The target is a lipoprotein from Neptunomonas, or possibly one domain of it. Its binding site is made mostly of loops and combines aromatic side chains, acidic side chains and exposed backbone.

Target sequence: MKLLGPLLCCIWLTACTTHGVQNPNYTQVRSSLVVNDINNYGCAQPLISDIEYIIDTGVRVTETELHDHYSTTGCSVSGTLLDNGLVKDFTFDFGGLIYINDGTTIACGPSCCADPSFEYCTYEE

The starting design, a 63-residue minibinder: NQVSPGFLRFLTEILEKNGFTPEGIEEAIKEMIEDAKKRKKKHHQKEMMKMLDKLVKKKKKKQ

Predicted starting complex, target first:
């Protein structure tokens, strides 16, 4: 069994290609949302479908892109969703920003914001 | 420098919940847009959020 070493090296190369390119499959946003209204604006709870719309049509963004092109509003909700069966926490800011506790942020970007029927949009070039 | 229709609806909802009349909401949004233009900042919607906070706080003090 001395030839198993070359096969193990091939496995290691495959594992290295997943760093920083992982696209989790976020599904099943749960209905138990907690509203965070830090400025006493009277924020209304969004529909689950609004959050799912950003998951489906949004873009993954870096911290630099968030700083340069988006705004937080002080209205947010916190809840849970599934990532391939794994429960994860998220916070949805009404600027169209979904922060997932695995470090991923999904935003209502230019395409999502072009939908005139969608409220949660702060994207600016 | 265009403000999205969705963001305008968000601002309208917040102003409404904080006791602004329809006429007051129209004036507040115009004031936000004009303030953002006067500041010559790249990000108008970000500046409008700062103005929203000021207007809501001012409204609550007068009530």
């Amino acid at each position: 069994m001395k030839l198993l070493g070359p096969l193990l090296c091939c496995i290691w190369l495959t594992a290295c290609t997943t760093h920083g390119v992982q696209n989790p499959n976020y599904t099943q946003v749960r209905s138990s949302l907690v509203v965070n209204d830090i400025n006493n604006y009277g924020c209304a709870q969004p529909l689950i479908s609004d959050i799912e719309y950003i998951i489906d049509t949004g873009v993954r963004v870096t911290e630099t892109e968030l700083h340069d092109h988006y705004s937080t509003t002080g209205c947010s909700v916190s809840g849970t969703l599934l990532d391939n069966g794994l429960v994860k926490d998220f916070t949805f800011d009404f600027g169209g920003l979904i922060y997932i506790n695995d470090g991923t942020t999904i935003a209502c970007g230019p395409s999502c914001c072009a939908d005139p029927s969608f409220e949660y949009c702060t994207y600016e070039e | 420098n265009q403000v999205s229709p969705g963001f305008l609806r968000f601002l309208t909802e917040i102003l409404e919940k904080n006791g602004f009349t329809p006429e007051g909401i129209e004036e507040a949004i115009k004031e936000m847009i004009e303030d953002a233009k006067k500041r010559k900042k790249k990000h108008h919607q970000k500046e409008m959020m700062k103005m929203l906070d000021k207007l809501v706080k001012k409204k609550k003090k007068k009530q």

The binder meets the target mainly through its first and third helices and the loop leading into the third. All structures and binding outcomes here are predicted from computer models rather than measured. Each trial makes several swaps in the template, the best design so far, so individual effects can only be inferred.

## Trial 1

Under R9N/N18M/K42R, interaction with the target is predicted to be strongly disfavoured. Binder R9 hydrogen-bonds to the backbone of target P116 and S117, N18 to that of Y41, and K42 to that of E125. None of the replacements keeps these bonds: asparagine is much shorter than arginine, methionine is nonpolar, and R42 only grazes target E124. Binder D53 also loses its bond to target Y41. Shedding so many polar anchors probably explains the drop.

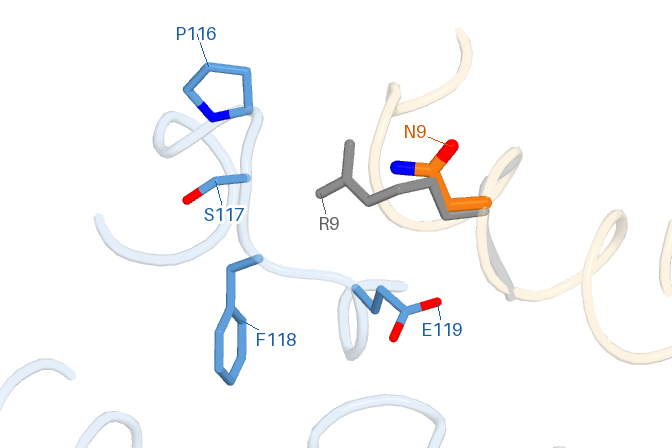
R9N near target P116, S117 and E119, with the old side chain gray, the new one orange and target residues blue. These views use one predicted model apiece and draw its polar contacts as dashes; the text counts only contacts that most of the models share.

## Trial 2

Against the template, G6H/F10Y/K42S is predicted to make a far poorer binder. Binder H6 gains hydrogen bonds to the backbone of target C113 and F118. Y10 keeps the phenylalanine's packing against target T73, C75 and F94 and bonds to the T73 backbone. However, the binder shifts, S42 makes no steady contact, and R9 loses target P116 and S117. The added bulk may displace the first helix, costing more than the new bonds repay.

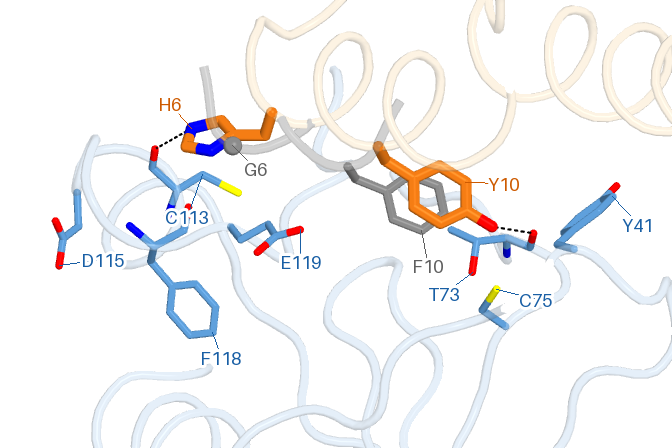
F10Y and G6H near target T73, C75, C113 and F118.

## Trial 3

Once R9L/E13K/H43K is introduced, the modelled interaction strengthens. Binder E13 places a negative charge beside target E119, whereas K13 forms a salt bridge with it, plausibly turning repulsion into attraction. L9 gives up the arginine's backbone bonds and rests against E119 too. At binder position 43, the histidine's bond to the target D68 backbone gives way to lysine bonds with the H67 and Y70 backbone. This variant becomes the template.

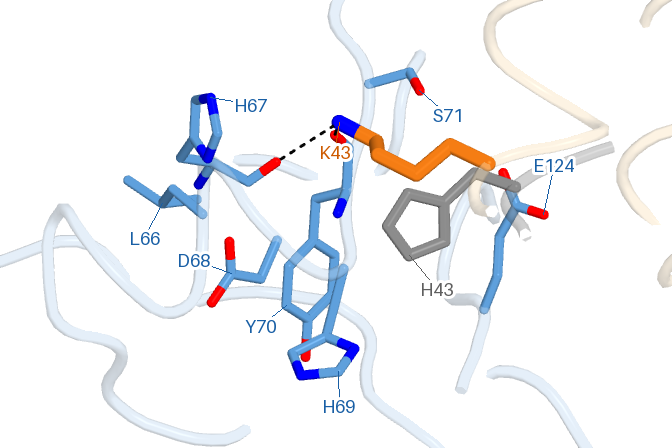
H43K near target H67, D68 and Y70.

## Trial 4

Modelling E27R/K37R/H44P suggests essentially unchanged binding. Binder positions 27 and 37 lie in the second helix and have no steady target contact before or after. Proline lacks an amide hydrogen, and P44 loses the backbone bond that H44 makes to target E124. That bond appears dispensable here, perhaps because neighbouring binder residues also hold E124. The template stays.

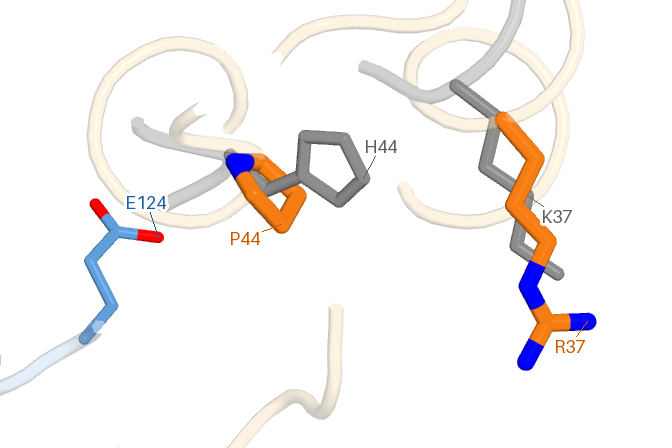
H44P and K37R, with target E124.

## Trial 5

Judged against the template, the F10N/Q45R/M49T variant's predicted hold is far looser. No reliable bound arrangement emerges, so only the old contacts can guide us. Binder F10 lies against target T73, C75, F94 and E119, with M49 also covering T73. Smaller, more polar residues probably leave this patch poorly filled. Q45R meanwhile alters a binder residue bonded to the backbone of target T122 and Y123.

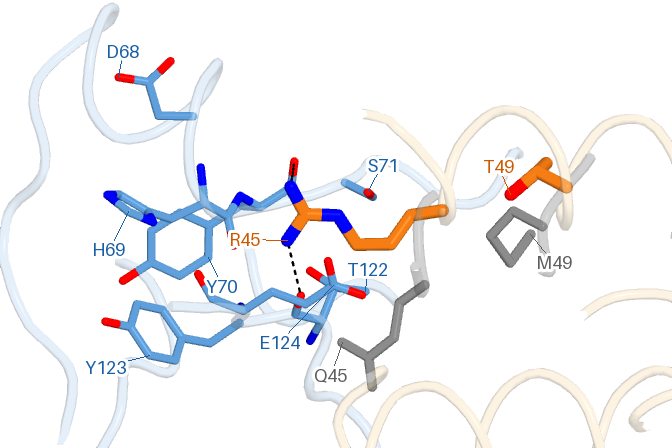
Q45R and M49T near target S71, T122, Y123 and E124.

## Trial 6

Given F7V/F10H/K13D, the variant is expected to fall far short of the template. The model cannot place it with confidence. Valine offers less surface than binder F7 for covering target T122, and histidine is a more polar ring than F10. Aspartate puts a negative charge where binder K13 pairs with target E119. Any of these could loosen the first helix.

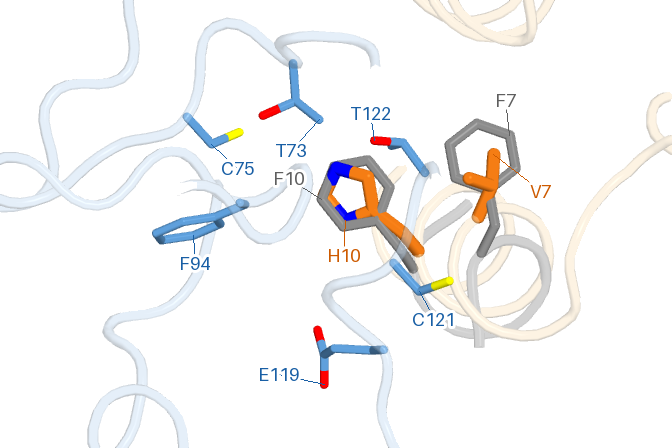
F10H and F7V, laid onto the template's pose, near target T73, C75, F94 and T122.

## Trial 7

Under Q45A/L52F/K60Q, the predicted interaction is favoured. Binder A45 loses the glutamine's side-chain bonds but still touches target T122 and bonds to E124 through its backbone. F52 replaces leucine against target Y41, and Q60 preserves the lysine's bond to the N40 backbone. Elsewhere, binder S4 meets target C121, K17 bonds to the G42 backbone, and the K46 backbone bonds to S71. The small alanine may let the binder settle more closely. These swaps are carried into the template.

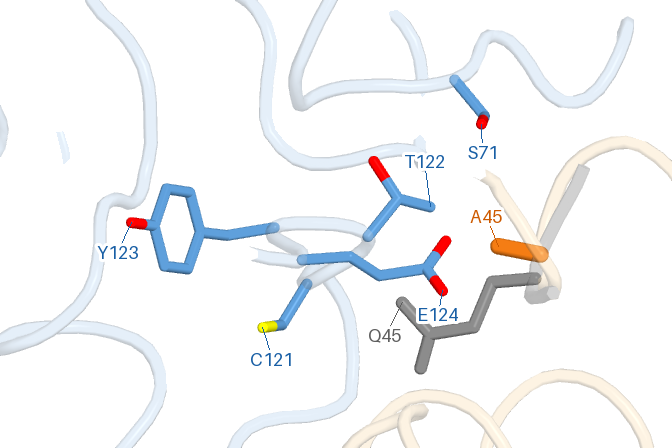
Q45A near target S71, T122 and E124.

## Trial 8

Against the template, F7Y/L9E/A45K is predicted to bind much more poorly. Binder Y7 still touches target T122, and K45 keeps the alanine's contacts while also leaning on E124. E9, however, brings a negative charge to target E119 where leucine was neutral. Binder F10 loses target C75 and E119, and S4 loses C121, consistent with repulsion unseating the first helix.

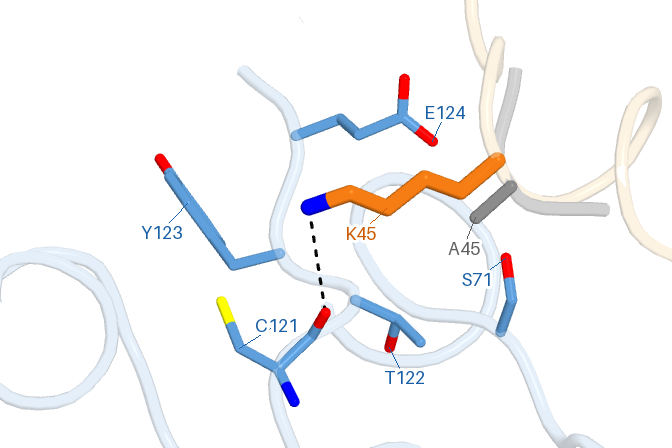
A45K near target T122, Y123 and E124.

## Trial 9

With F10M/K13F/K43Y in place, the computed interaction weakens. Binder M10 reaches target F94, E119 and Y120 but leaves T73 and C75. F13 touches target E119 yet cannot form a salt bridge, and Y43 gives up the lysine's bonds to the H67 and Y70 backbone. Hydrophobic bulk seems a poor substitute for these lysines.

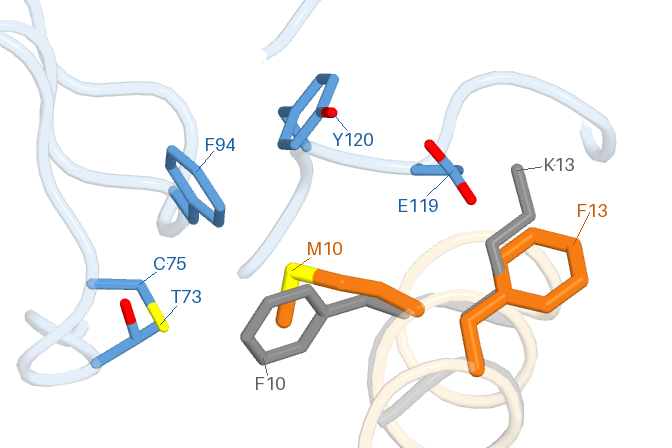
F10M and K13F near target T73, C75, F94 and E119.

## Trial 10

Modelling F7Y/F10R/M49S suggests far poorer binding. The binder finds no dependable placement. Arginine brings a charge to the largely nonpolar patch under binder F10, while serine is probably too short to cover target T73 as M49 does. Y7 kept its contact with target T122 in trial 8, making the other swaps likelier causes.

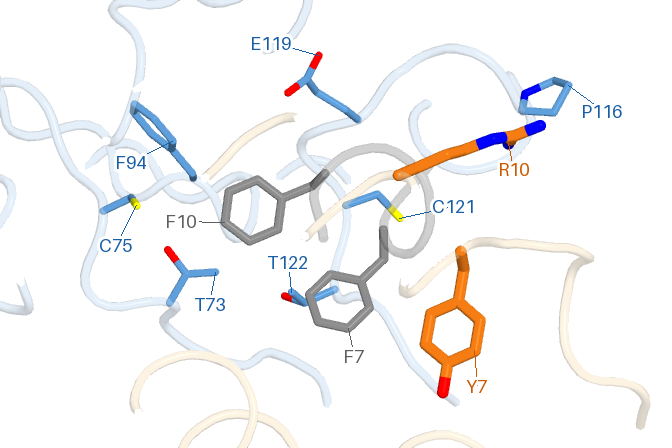
F10R and F7Y, laid onto the template's pose, near target T73, F94 and T122.

## Trial 11

The P5F/G6H/M49Q variant's modelled hold is much looser than the template's. Its position on the target is unresolved. In the template, binder P5 rests against target P116 and G6 bonds to it backbone to backbone, a close approach that large rings may obstruct. Glutamine also makes the binder's contact with target T73 more polar.

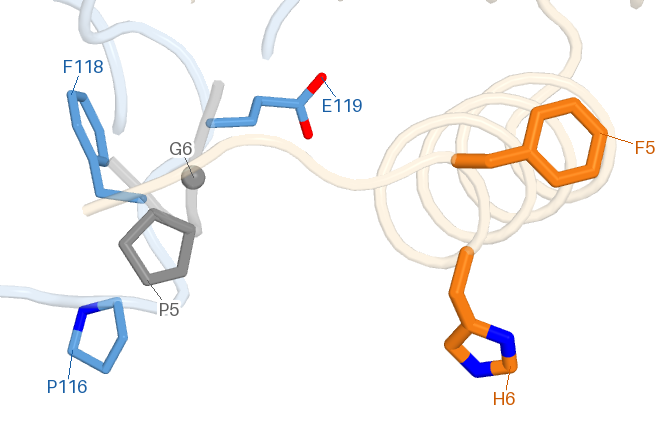
G6H and P5F, laid onto the template's pose, near target P116, F118 and E119.

## Trial 12

Given I14L/K43L/K57S, predicted binding falls well below the template's. Binder L14 retains target Y41 and adds C75, and S57 gives up only a glancing contact with N39. L43 loses the lysine's whole attachment to the target stretch from H67 to Y70, the likeliest cost, since leucine's side chain cannot donate hydrogen bonds. Binder K17 and V56 also lose target G42 and Y41, respectively.

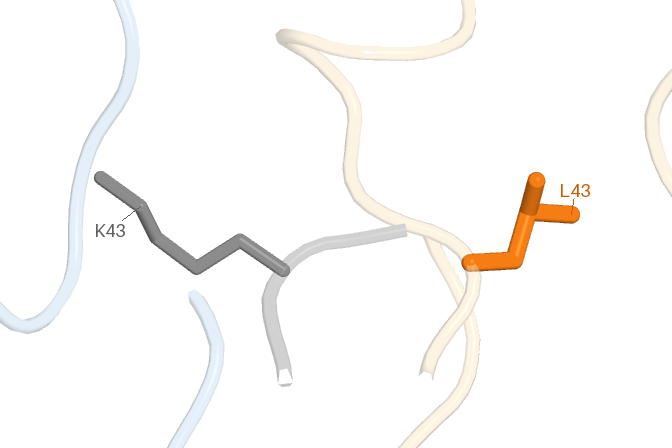
K43L, with the old binder laid onto the new pose and no target residue close enough to draw.

## Trial 13

Under K13E/D53Q/Q60E, the modelled interaction is heavily disfavoured. No trustworthy complex results. Binder E13 undoes the salt bridge to target E119, but the starting design docks with that same glutamate, so the other swaps probably contribute. Q53 alters the binder's hydrogen-bond partner for target Y41, and E60, unlike glutamine or lysine, normally has no side-chain donor for the N40 backbone.

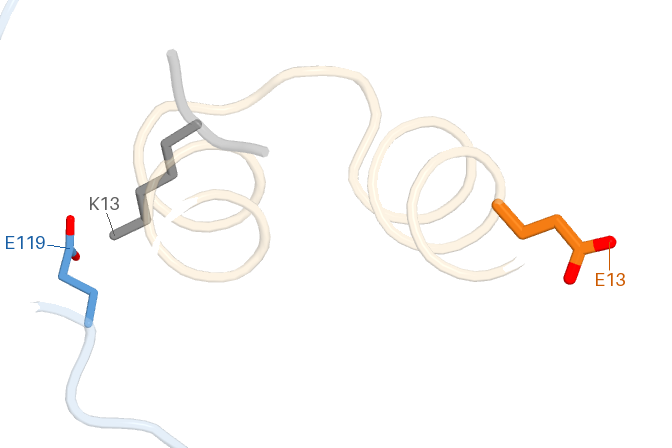
K13E, laid onto the template's pose, near target E119.

## Trial 14

Against the template, Q2E/H44S/F52L is predicted to leave binding about the same. Binder position 2 only brushes target E124 either way, and S44 keeps the bond to E124, which uses the binder's backbone. L52 makes less contact with target Y41 at little apparent cost, suggesting that F52 is not the main source of the gain in trial 7. The template is retained.

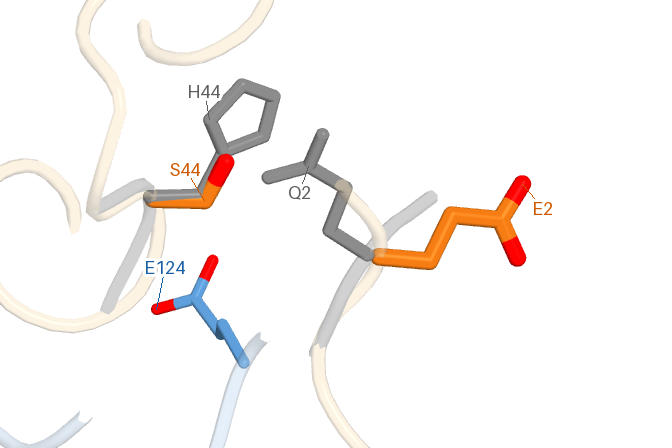
H44S and Q2E near target E124.

## Trial 15

Once S4A/K13M/D53M is introduced, the predicted interaction weakens sharply. The bound geometry is uncertain. Methionine roughly matches the length of binder K13 but has no charge for target E119, and it is a poor replacement for D53 as a hydrogen-bond partner of target Y41. These losses probably outweigh trimming binder S4 beside target C121.

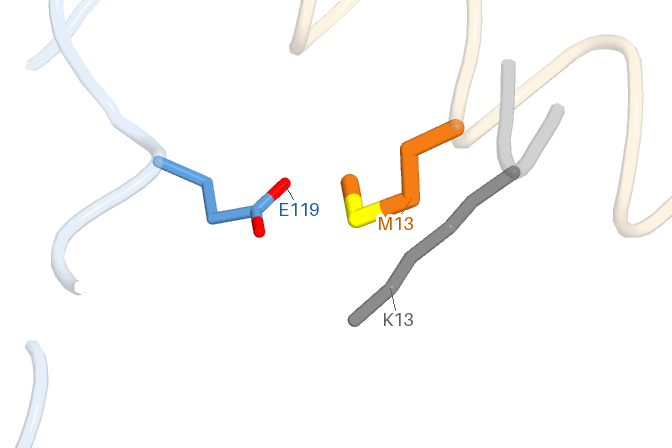
K13M near target E119.

## Trial 16

Modelling I14T/K43V/F52Y points to much weaker binding. The model settles on no clear complex. Binder T14 and Y52 add hydroxyls to the hydrophobic cluster around target Y41. V43 is short and nonpolar, so it presumably forfeits the lysine's bonds to the target H67 and Y70 backbone, as leucine does.

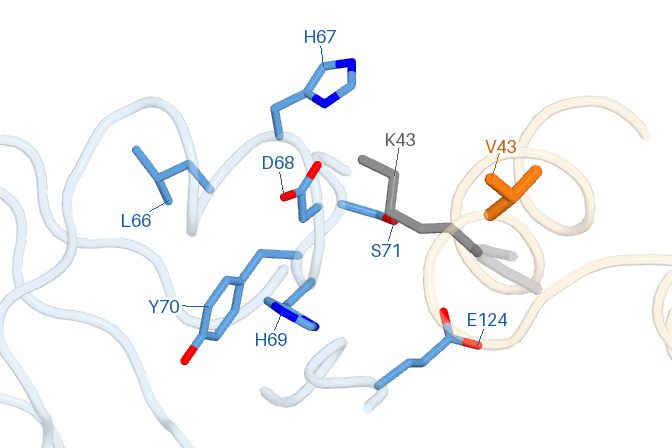
K43V, laid onto the template's pose, near target H67, D68, H69 and Y70.

## Trial 17

Judged against the template, F7Q/K43I/K46L has a far looser predicted hold. No placement is convincing. Binder Q7 removes the aromatic ring beside target T122, and I43 again lacks a side-chain donor for the target backbone. Binder K46 bonds to target S71 through its own backbone, so that contact says little about the effect of leucine.

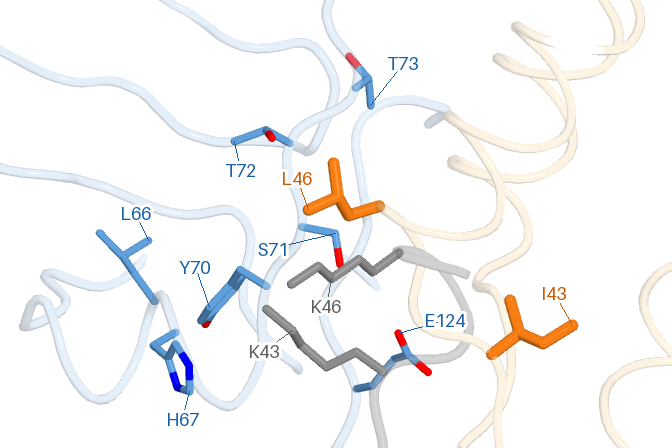
K43I and K46L, laid onto the template's pose, near target H67, Y70 and S71.

## What the target wants

The best design is the trial 7 variant, which carries R9L/E13K/H43K/Q45A/L52F/K60Q and is predicted to bind far better than the start.

Final sequence: NQVSPGFLLFLTKILEKNGFTPEGIEEAIKEMIEDAKKRKKKKHAKEMMKMFDKLVKKKQKKQ

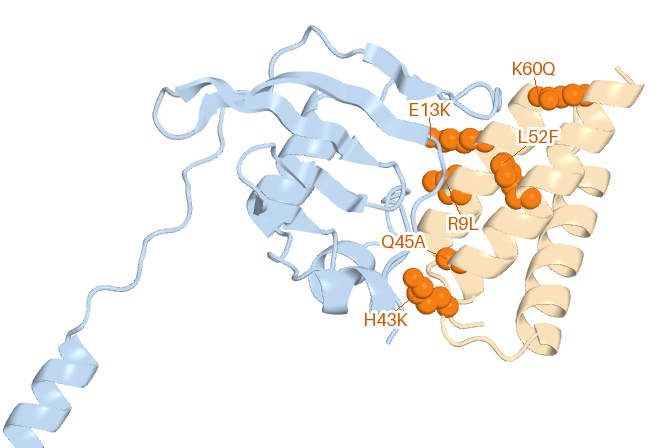
The final complex, with the target pale blue, the binder pale orange and side chains that differ from the start as orange spheres.

The predictions favour a hydrophobic centre, with binder F10 against target T73, C75 and F94, M49 over T73, and F7 beside T122. Every variant replacing one of these fares worse, though always with other swaps present. Target Y41 suits nonpolar neighbours at binder positions 14, 52 and 56, with leucine or phenylalanine acceptable at 52, and a hydrogen bond from D53.

Around this centre, the models favour lysine at binder position 13 for target E119, leucine beside it at 9, and lysine at 43 for the backbone of target H67 and Y70. Binder N18 and Q60 supply bonds to the backbone of target Y41 and N40. Compact residues appear to suit binder positions 5, 6 and 45, while 2, 27, 37 and 44 tolerate the changes tried.

The predictions argue against acidic side chains near target E119, polar replacements in the hydrophobic centre, bulk close to target P116, and hydrophobic residues at binder position 43.